Scientist: What surface of the target does the binder cover?

Colleague: A patch of strands and neighbouring loops on large ribosomal subunit protein bL21, where nonpolar and aromatic side chains lie beside polar and charged ones. The binder, a minibinder of 76 residues, lays two helices across it. Every structure and outcome we discuss is a computed prediction, not a measurement.

Scientist: The target sequence is: MYAIIETGGKQYRVQEGDILEVEKLGCEAGSVYSFDKVLAVAKDDGTVDFGKPYLKDVKVDAKVLEHGKGKKIIVFKYKPKKNERKKRGHRQPFTRVQIEKIM

And the starting binder is: GHMSPEERERERERMERIERKTEMLSEVIRQYERLLAERERSSDGKERERLERMINMREERGKEIMREILRVMREQ

Predicted starting complex, target first:
């Protein structure tokens, strides 16, 4: 059994037990988060359902393991009158979750 | 470990097939969502009929890919 969910503008193929990193969620680590944008589900009996665009009767619950930041991205600015560079470190915020249940 | 080099290679190939099919599915789902949104905006009966056929074709393709992924997941 697996589902296709949408979060942070991205799609993920998930099964129970999967650990994945998604765009940062507005919830506390240690809590259970419920993904309500479920695009499709494939059950073990071969049944496949598609949402229009979301399946309203399917929920994907996940435990929020931690929040973090991804790889650093350095942004340079160049000023025409001077040969000057400014550095800014930027790391993309994320939330790591473990899928607990697809129901 | 508990897996032979041959078993490890087969598992890697299996996972690659799943990922490739997942990318195909993602594209089909994006097409499907665009068609649903277009149908919602349409009021012309002939255009809506055409959109319904296209939506059904994408849904069937998506279901086919999802069943293919299930089959690969169940291999050894």
């Amino acid at each position: 059994m697996y589902a296709i969910i949408e979060t942070g503008g991205k799609q993920y193929r998930v099964q129970e037990g999967d650990i994945l990193e998604v765009e940062k969620l507005g919830c506390e680590a240690g809590s259970v988060y419920s993904f309500d944008k479920v695009l499709a589900v494939a059950k073990d009996d071969g049944t496949v359902d598609f949402g229009k665009p979301y399946l309203k009767d399917v929920k994907v619950d996940a435990k929020v393991l931690e929040h973090g930041k991804g790889k650093k991205i350095i942004v340079f600015k160049y000023k025409p009158k001077k040969n000057e560079r400014k550095k800014r470190g930027h790391r993309q915020p994320f939330t790591r979750v473990q899928i607990e249940k697809i129901m | 470990g508990h897996m032979s080099p041959e078993e490890r290679e087969r598992e890697r190939e299996r996972m690659e097939r799943i990922e490739r099919k997942t990318e195909m599915l993602s594209e089909v789902i994006r097409q499907y969502e665009r068609l649903l949104a277009e149908r919602e905006r349409s009021s012309d009966g002939k255009e809506r009929e055409r959109l319904e056929r296209m939506i059904n074709m994408r849904e069937e393709r998506g279901k086919e890919i999802m069943r293919e992924i299930l089959r690969v997941m169940r291999e050894q």

Each candidate is compared with the baseline, meaning the best design so far. What about valine in place of the binder's Ile18?

Colleague: Ile18, on the first helix, rests against the target's Arg13. Computed binding goes down with valine. It still touches Arg13, but the binder's Met73 no longer does. A smaller side chain may cover the arginine less well, though the contacts don't settle the reason.

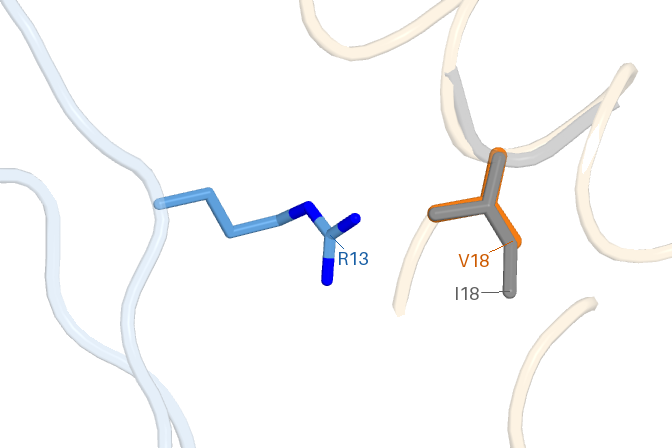
Valine in place of Ile18 beside the target's Arg13, with the old side chain gray, the new one orange and target residues blue. Only one of the repeated predictions is pictured each time, with dashes for its possible hydrogen bonds; the text counts only contacts that most of the models share.

Scientist: And phenylalanine in place of Met66?

Colleague: Met66, on the second helix, nestles among the target's Tyr2, Ala40, Val41, Ala42, Val48 and Phe50, and has a backbone hydrogen bond with Tyr2. The replacement is expected to hurt badly, and the binder has no reliable predicted placement. Methionine can bend to fit a crowded site, which a rigid ring probably cannot.

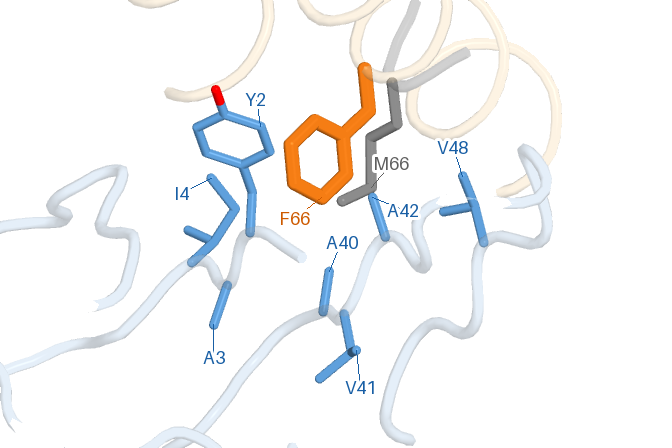
Phenylalanine in place of Met66, with target residues including Tyr2, Ala40, Val41, Ala42 and Val48.

Scientist: What does glutamate in place of Ile29 do?

Colleague: Ile29, on the first helix, lies against the target's Ile4, Gln11 and Phe50. Computed binding falls sharply, and it becomes unclear how the binder would sit. The likely cost is burying a charge against largely nonpolar neighbours.

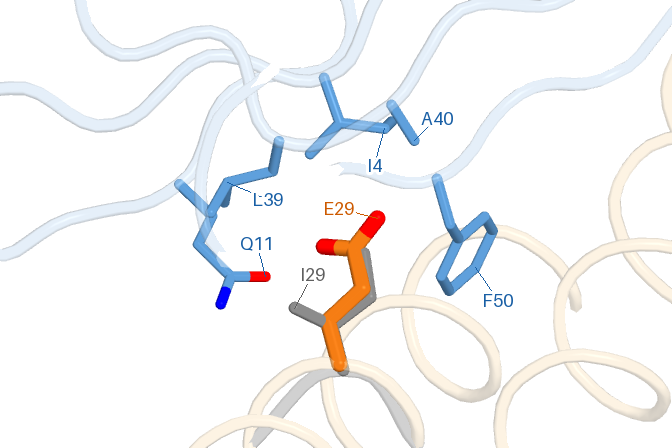
Glutamate in place of Ile29, laid onto the baseline's pose near the target's Ile4, Gln11, Leu39 and Phe50.

Scientist: Suppose it is serine in place of Ile29.

Colleague: That swaps out the same contacts with Ile4, Gln11 and Phe50, and it is also expected to hurt greatly. No dependable arrangement emerges. Serine is small and uncharged, so charge cannot be the whole story. Both replacements remove nonpolar bulk, which this spot appears to need.

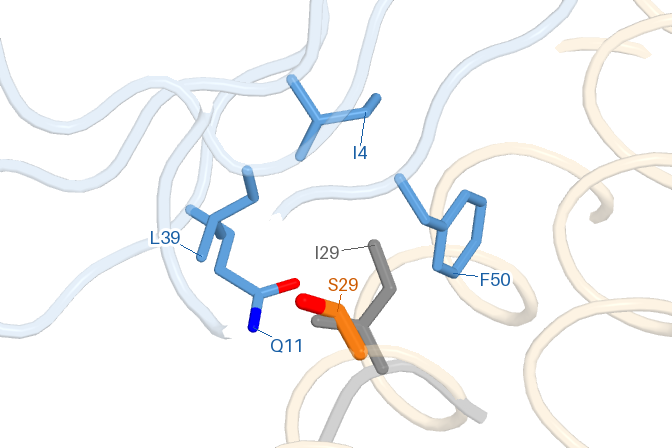
Serine in place of Ile29, laid onto the baseline's pose near the target's Ile4, Gln11, Leu39 and Phe50.

Scientist: How about tryptophan in place of Met66?

Colleague: The methionine fills the site running from the target's Tyr2 to Val48 and Phe50. With tryptophan, computed binding drops steeply, and the prediction cannot place the binder with confidence. Taken with phenylalanine, this suggests that being hydrophobic is not enough here: the shape has to fit.

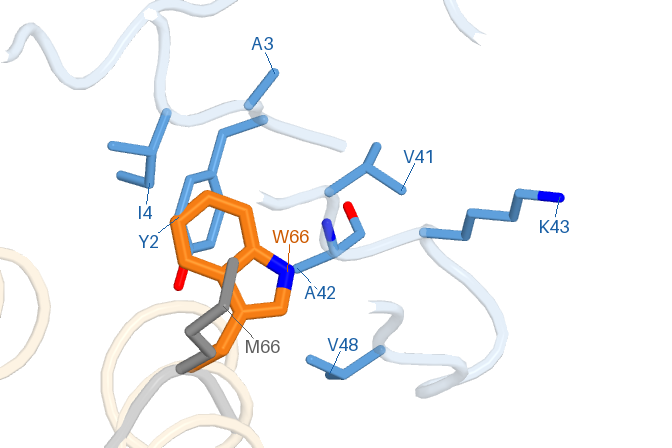
Tryptophan in place of Met66, laid onto the baseline's pose near target residues including Tyr2, Val41, Ala42 and Val48.

Scientist: What happens with aspartate in place of Glu19?

Colleague: Glu19, on the first helix, forms a salt bridge with the target's Arg13. Computed binding goes up a great deal, and this candidate becomes the baseline. Aspartate keeps the bridge, while the binder's Met73 loses touch with Arg13. The shorter side chain may hold its charge in position with less motion to give up, but the contacts alone don't explain so large a gain.

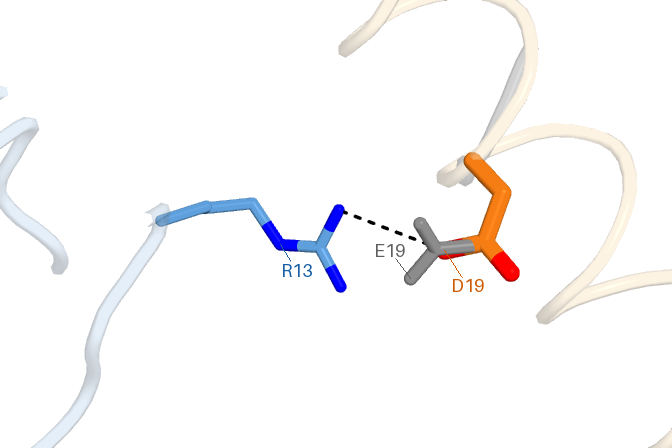
Aspartate in place of Glu19, with the target's Arg13.

Scientist: With Asp19 carried forward, what about aspartate in place of Gly62?

Colleague: Gly62, on the second helix, only grazes the target's Phe50. This one is expected to hurt severely, and the modelled complex loses any trustworthy arrangement. Having no side chain, glycine probably lets the helix lie close to the ring, where aspartate would add both bulk and charge.

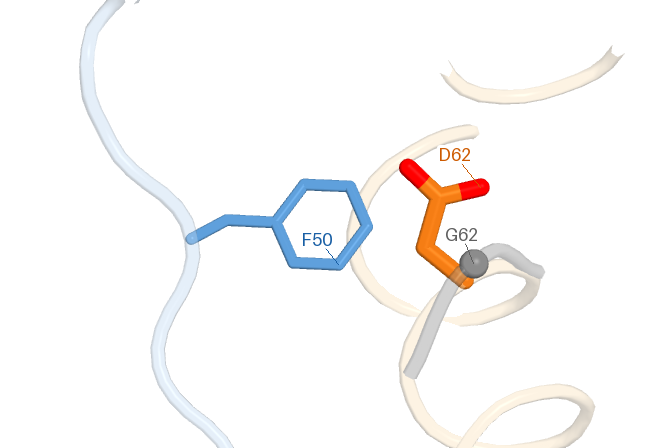
Aspartate in place of Gly62, laid onto the baseline's pose beside the target's Phe50.

Scientist: And aspartate in place of Glu59?

Colleague: Glu59, also on the second helix, leans on the target's Phe50. Computed binding goes far down. Aspartate hardly reaches the ring, and new contacts elsewhere, from the binder's Leu70 to Ala42 and Met73 to Arg13, don't compensate. Glutamate's extra carbon seems to supply useful packing, so the same shortening can have opposite effects at different sites.

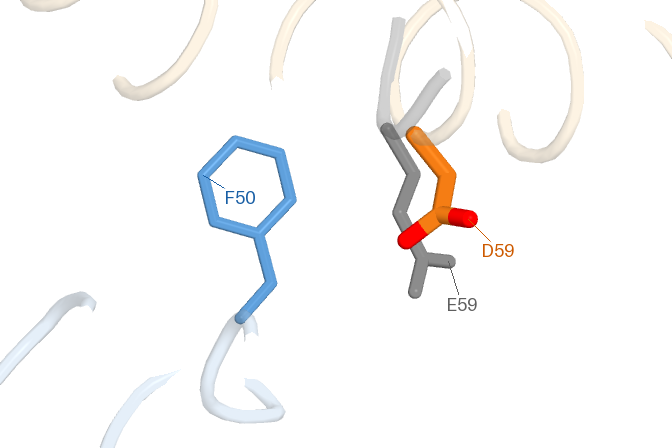
Aspartate in place of Glu59, with the target's Phe50.

Scientist: How does alanine in place of Thr22 fare?

Colleague: Thr22, on the first helix, both hydrogen-bonds to the target's Arg13 and presses against it. The result is a large fall in computed binding. Alanine just brushes the arginine, and the binder's Ile18 loses its contact there too. Threonine's hydroxyl and methyl groups probably help hold Arg13 where its other partners can meet it.

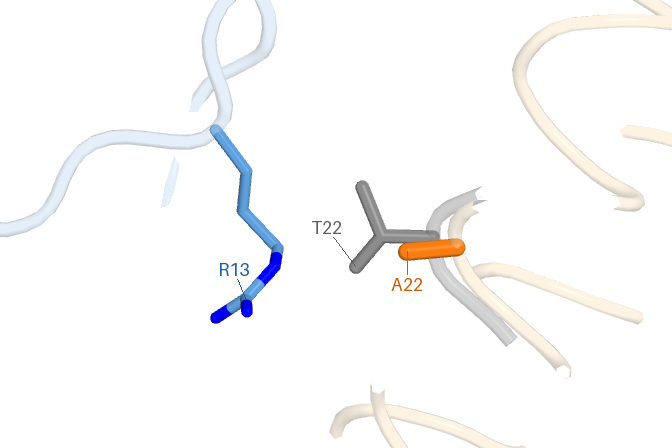
Alanine in place of Thr22, with the target's Arg13.

Scientist: What about glutamate in place of Ile29 on the present baseline?

Colleague: Here Ile29 touches the target's Leu39 as well as Ile4, Gln11 and Phe50. Glutamate is again expected to hurt heavily, leaving the binder's position uncertain. Asp19 apparently cannot make up for losing this nonpolar packing.

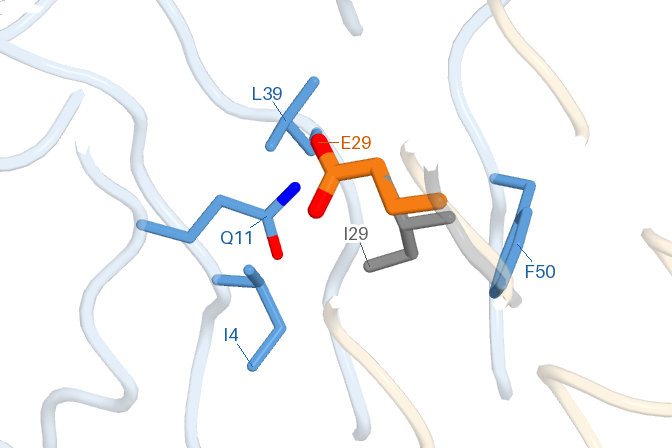
Glutamate in place of Ile29, laid onto the Asp19 baseline's pose near the target's Ile4, Gln11, Leu39 and Phe50.

Scientist: And arginine in place of Ile69?

Colleague: Ile69, on the second helix, sits against the target's Tyr2. Computed binding goes down markedly, with no convincing placement of the binder. Arginine gives up a compact nonpolar surface, which is probably the main cost, and its charge may also be repelled by the target's nearby Arg13.

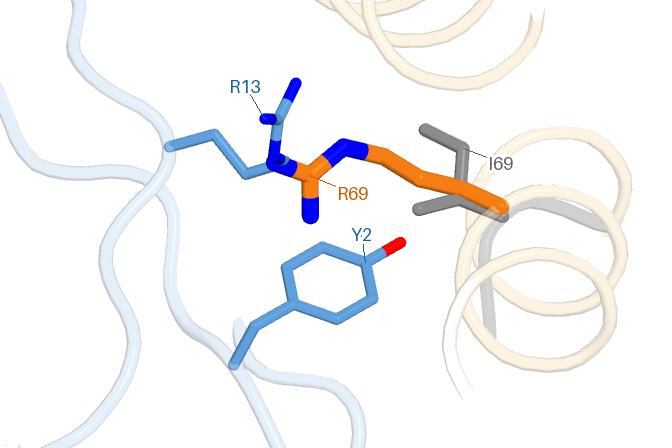
Arginine in place of Ile69, laid onto the baseline's pose near the target's Tyr2 and Arg13.

Scientist: What does glutamine in place of Asp19 bring?

Colleague: Asp19 holds the salt bridge to the target's Arg13. Glutamine is expected to hurt a lot. It makes no lasting contact with the target, although the binder's Met73 returns to Arg13. Both acids form the bridge and this neutral amide cannot, so negative charge seems to matter, with the shorter acid preferred.

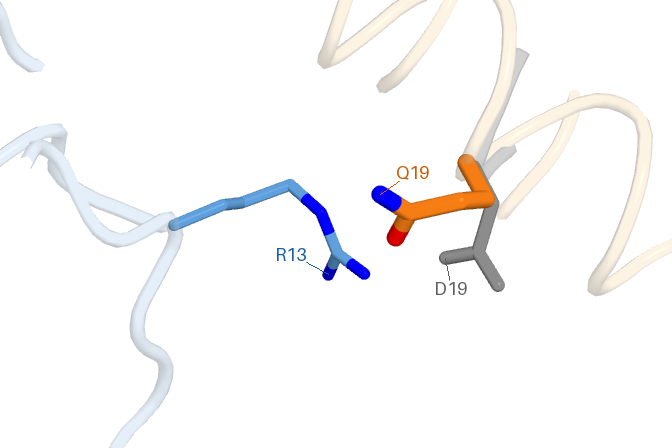
Glutamine in place of Asp19, with the target's Arg13.

Scientist: And glutamine in place of Ile69?

Colleague: That changes the side chain resting on the target's Tyr2, and computed binding declines sharply. Glutamine hydrogen-bonds to Tyr2 and touches Arg13, while the binder's Thr22 stops packing against that arginine. As with arginine at this position, a polar group seems a poor substitute for nonpolar contact with the ring, even when it adds a hydrogen bond.

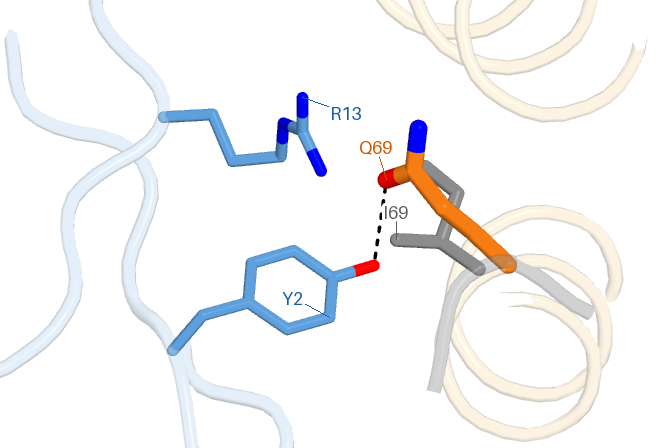
Glutamine in place of Ile69, with the target's Tyr2 and Arg13.

Scientist: How about glutamine in place of Ser26?

Colleague: Ser26, on the first helix, hydrogen-bonds to the target's Gln11. This replacement is expected to help, and it joins Asp19 in the baseline. Glutamine bonds to the backbone of Gln11 and also lies against that residue. Its greater reach probably pays by combining packing with a bond to the relatively fixed edge of a strand.

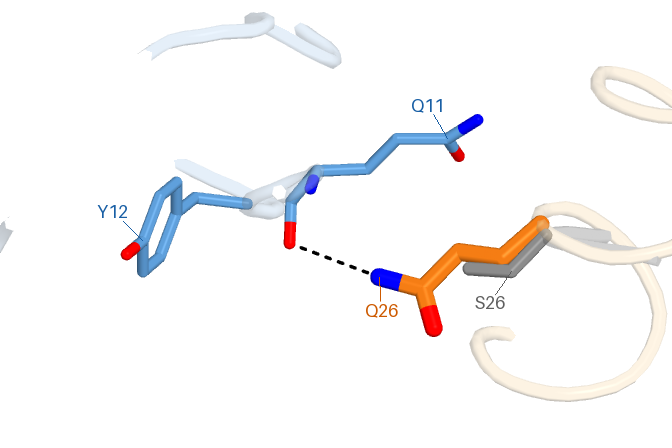
Glutamine in place of Ser26, with the target's Gln11 and Tyr12.

Scientist: What happens with leucine in place of Glu33?

Colleague: Glu33, on the first helix, sits close to the target's Glu6, which is also negative. Computed binding goes up, so Leu33 is kept alongside Asp19 and Gln26. Leucine settles against the target's Leu39 and Pro53, though the binder's Arg67 loses a contact with Val48. Relief of repulsion and new nonpolar packing may both contribute, and this candidate cannot separate them.

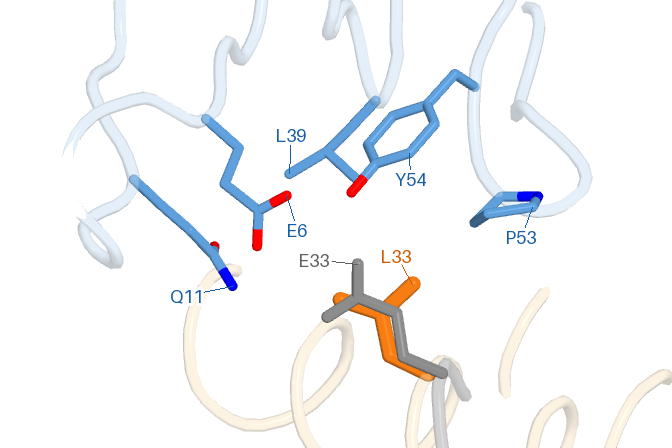
Leucine in place of Glu33, with target residues including Glu6, Leu39 and Pro53.

Scientist: And asparagine in place of Arg30?

Colleague: Arg30, on the first helix, makes only glancing contact with the target's Gln11. Computed binding is essentially unchanged, so the baseline keeps arginine. Asparagine does form a hydrogen bond to Gln11, but that may be worth little more than the bonds to water it displaces.

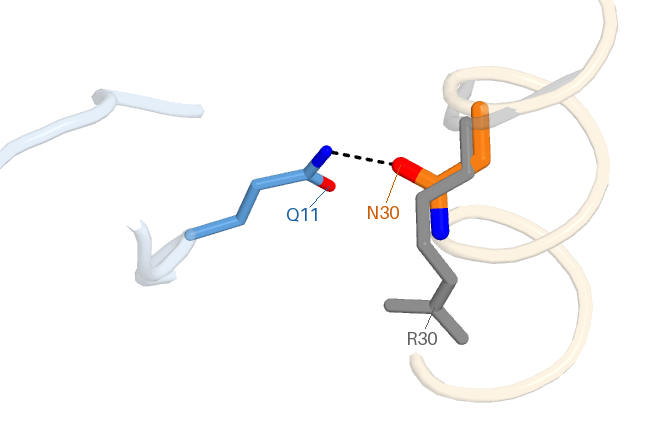
Asparagine in place of Arg30, with the target's Gln11.

Scientist: Which design comes out best overall?

Colleague: The one with aspartate in place of Glu19, glutamine in place of Ser26 and leucine in place of Glu33. Its computed binding is far above that of the starting binder, and its interface is predicted with confidence. Its sequence is: GHMSPEERERERERMERIDRKTEMLQEVIRQYLRLLAERERSSDGKERERLERMINMREERGKEIMREILRVMREQ

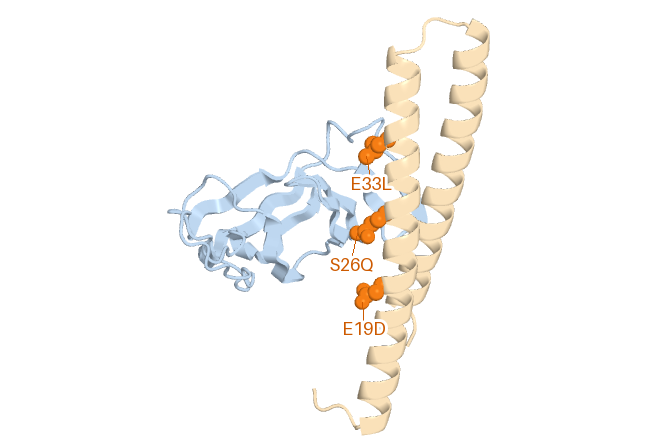
The whole final complex, with the target pale blue, the binder pale orange and the side chains that differ from the start as orange spheres.

Scientist: So what does this target want from a binder?

Colleague: The predictions favor a closely fitted nonpolar centre. On the binder, that means Ile29 against the target's Ile4 and Phe50, flexible Met66 between Tyr2 and Val48, and Ile69 on Tyr2, with Leu33 extending the patch to Leu39 and Pro53. Beside the target's Phe50, they favor leaving room with Gly62 and keeping the reach of Glu59, which in the final design also forms a salt bridge with Lys52.

The polar partners are specific too. The target's Arg13 is best served by a short acid at binder position 19, threonine's hydrogen bond and packing at 22, and isoleucine over valine at 18. The backbone of its Gln11 suits a longer hydrogen-bonding side chain at 26.

The predictions argue against aromatic rings at 66, polar or charged groups at 29 and 69, aspartate at 59 or 62, losing the charge at 19, and an acid facing the target's Glu6. Nor do they reward an added hydrogen bond for its own sake, least of all when it costs nonpolar packing.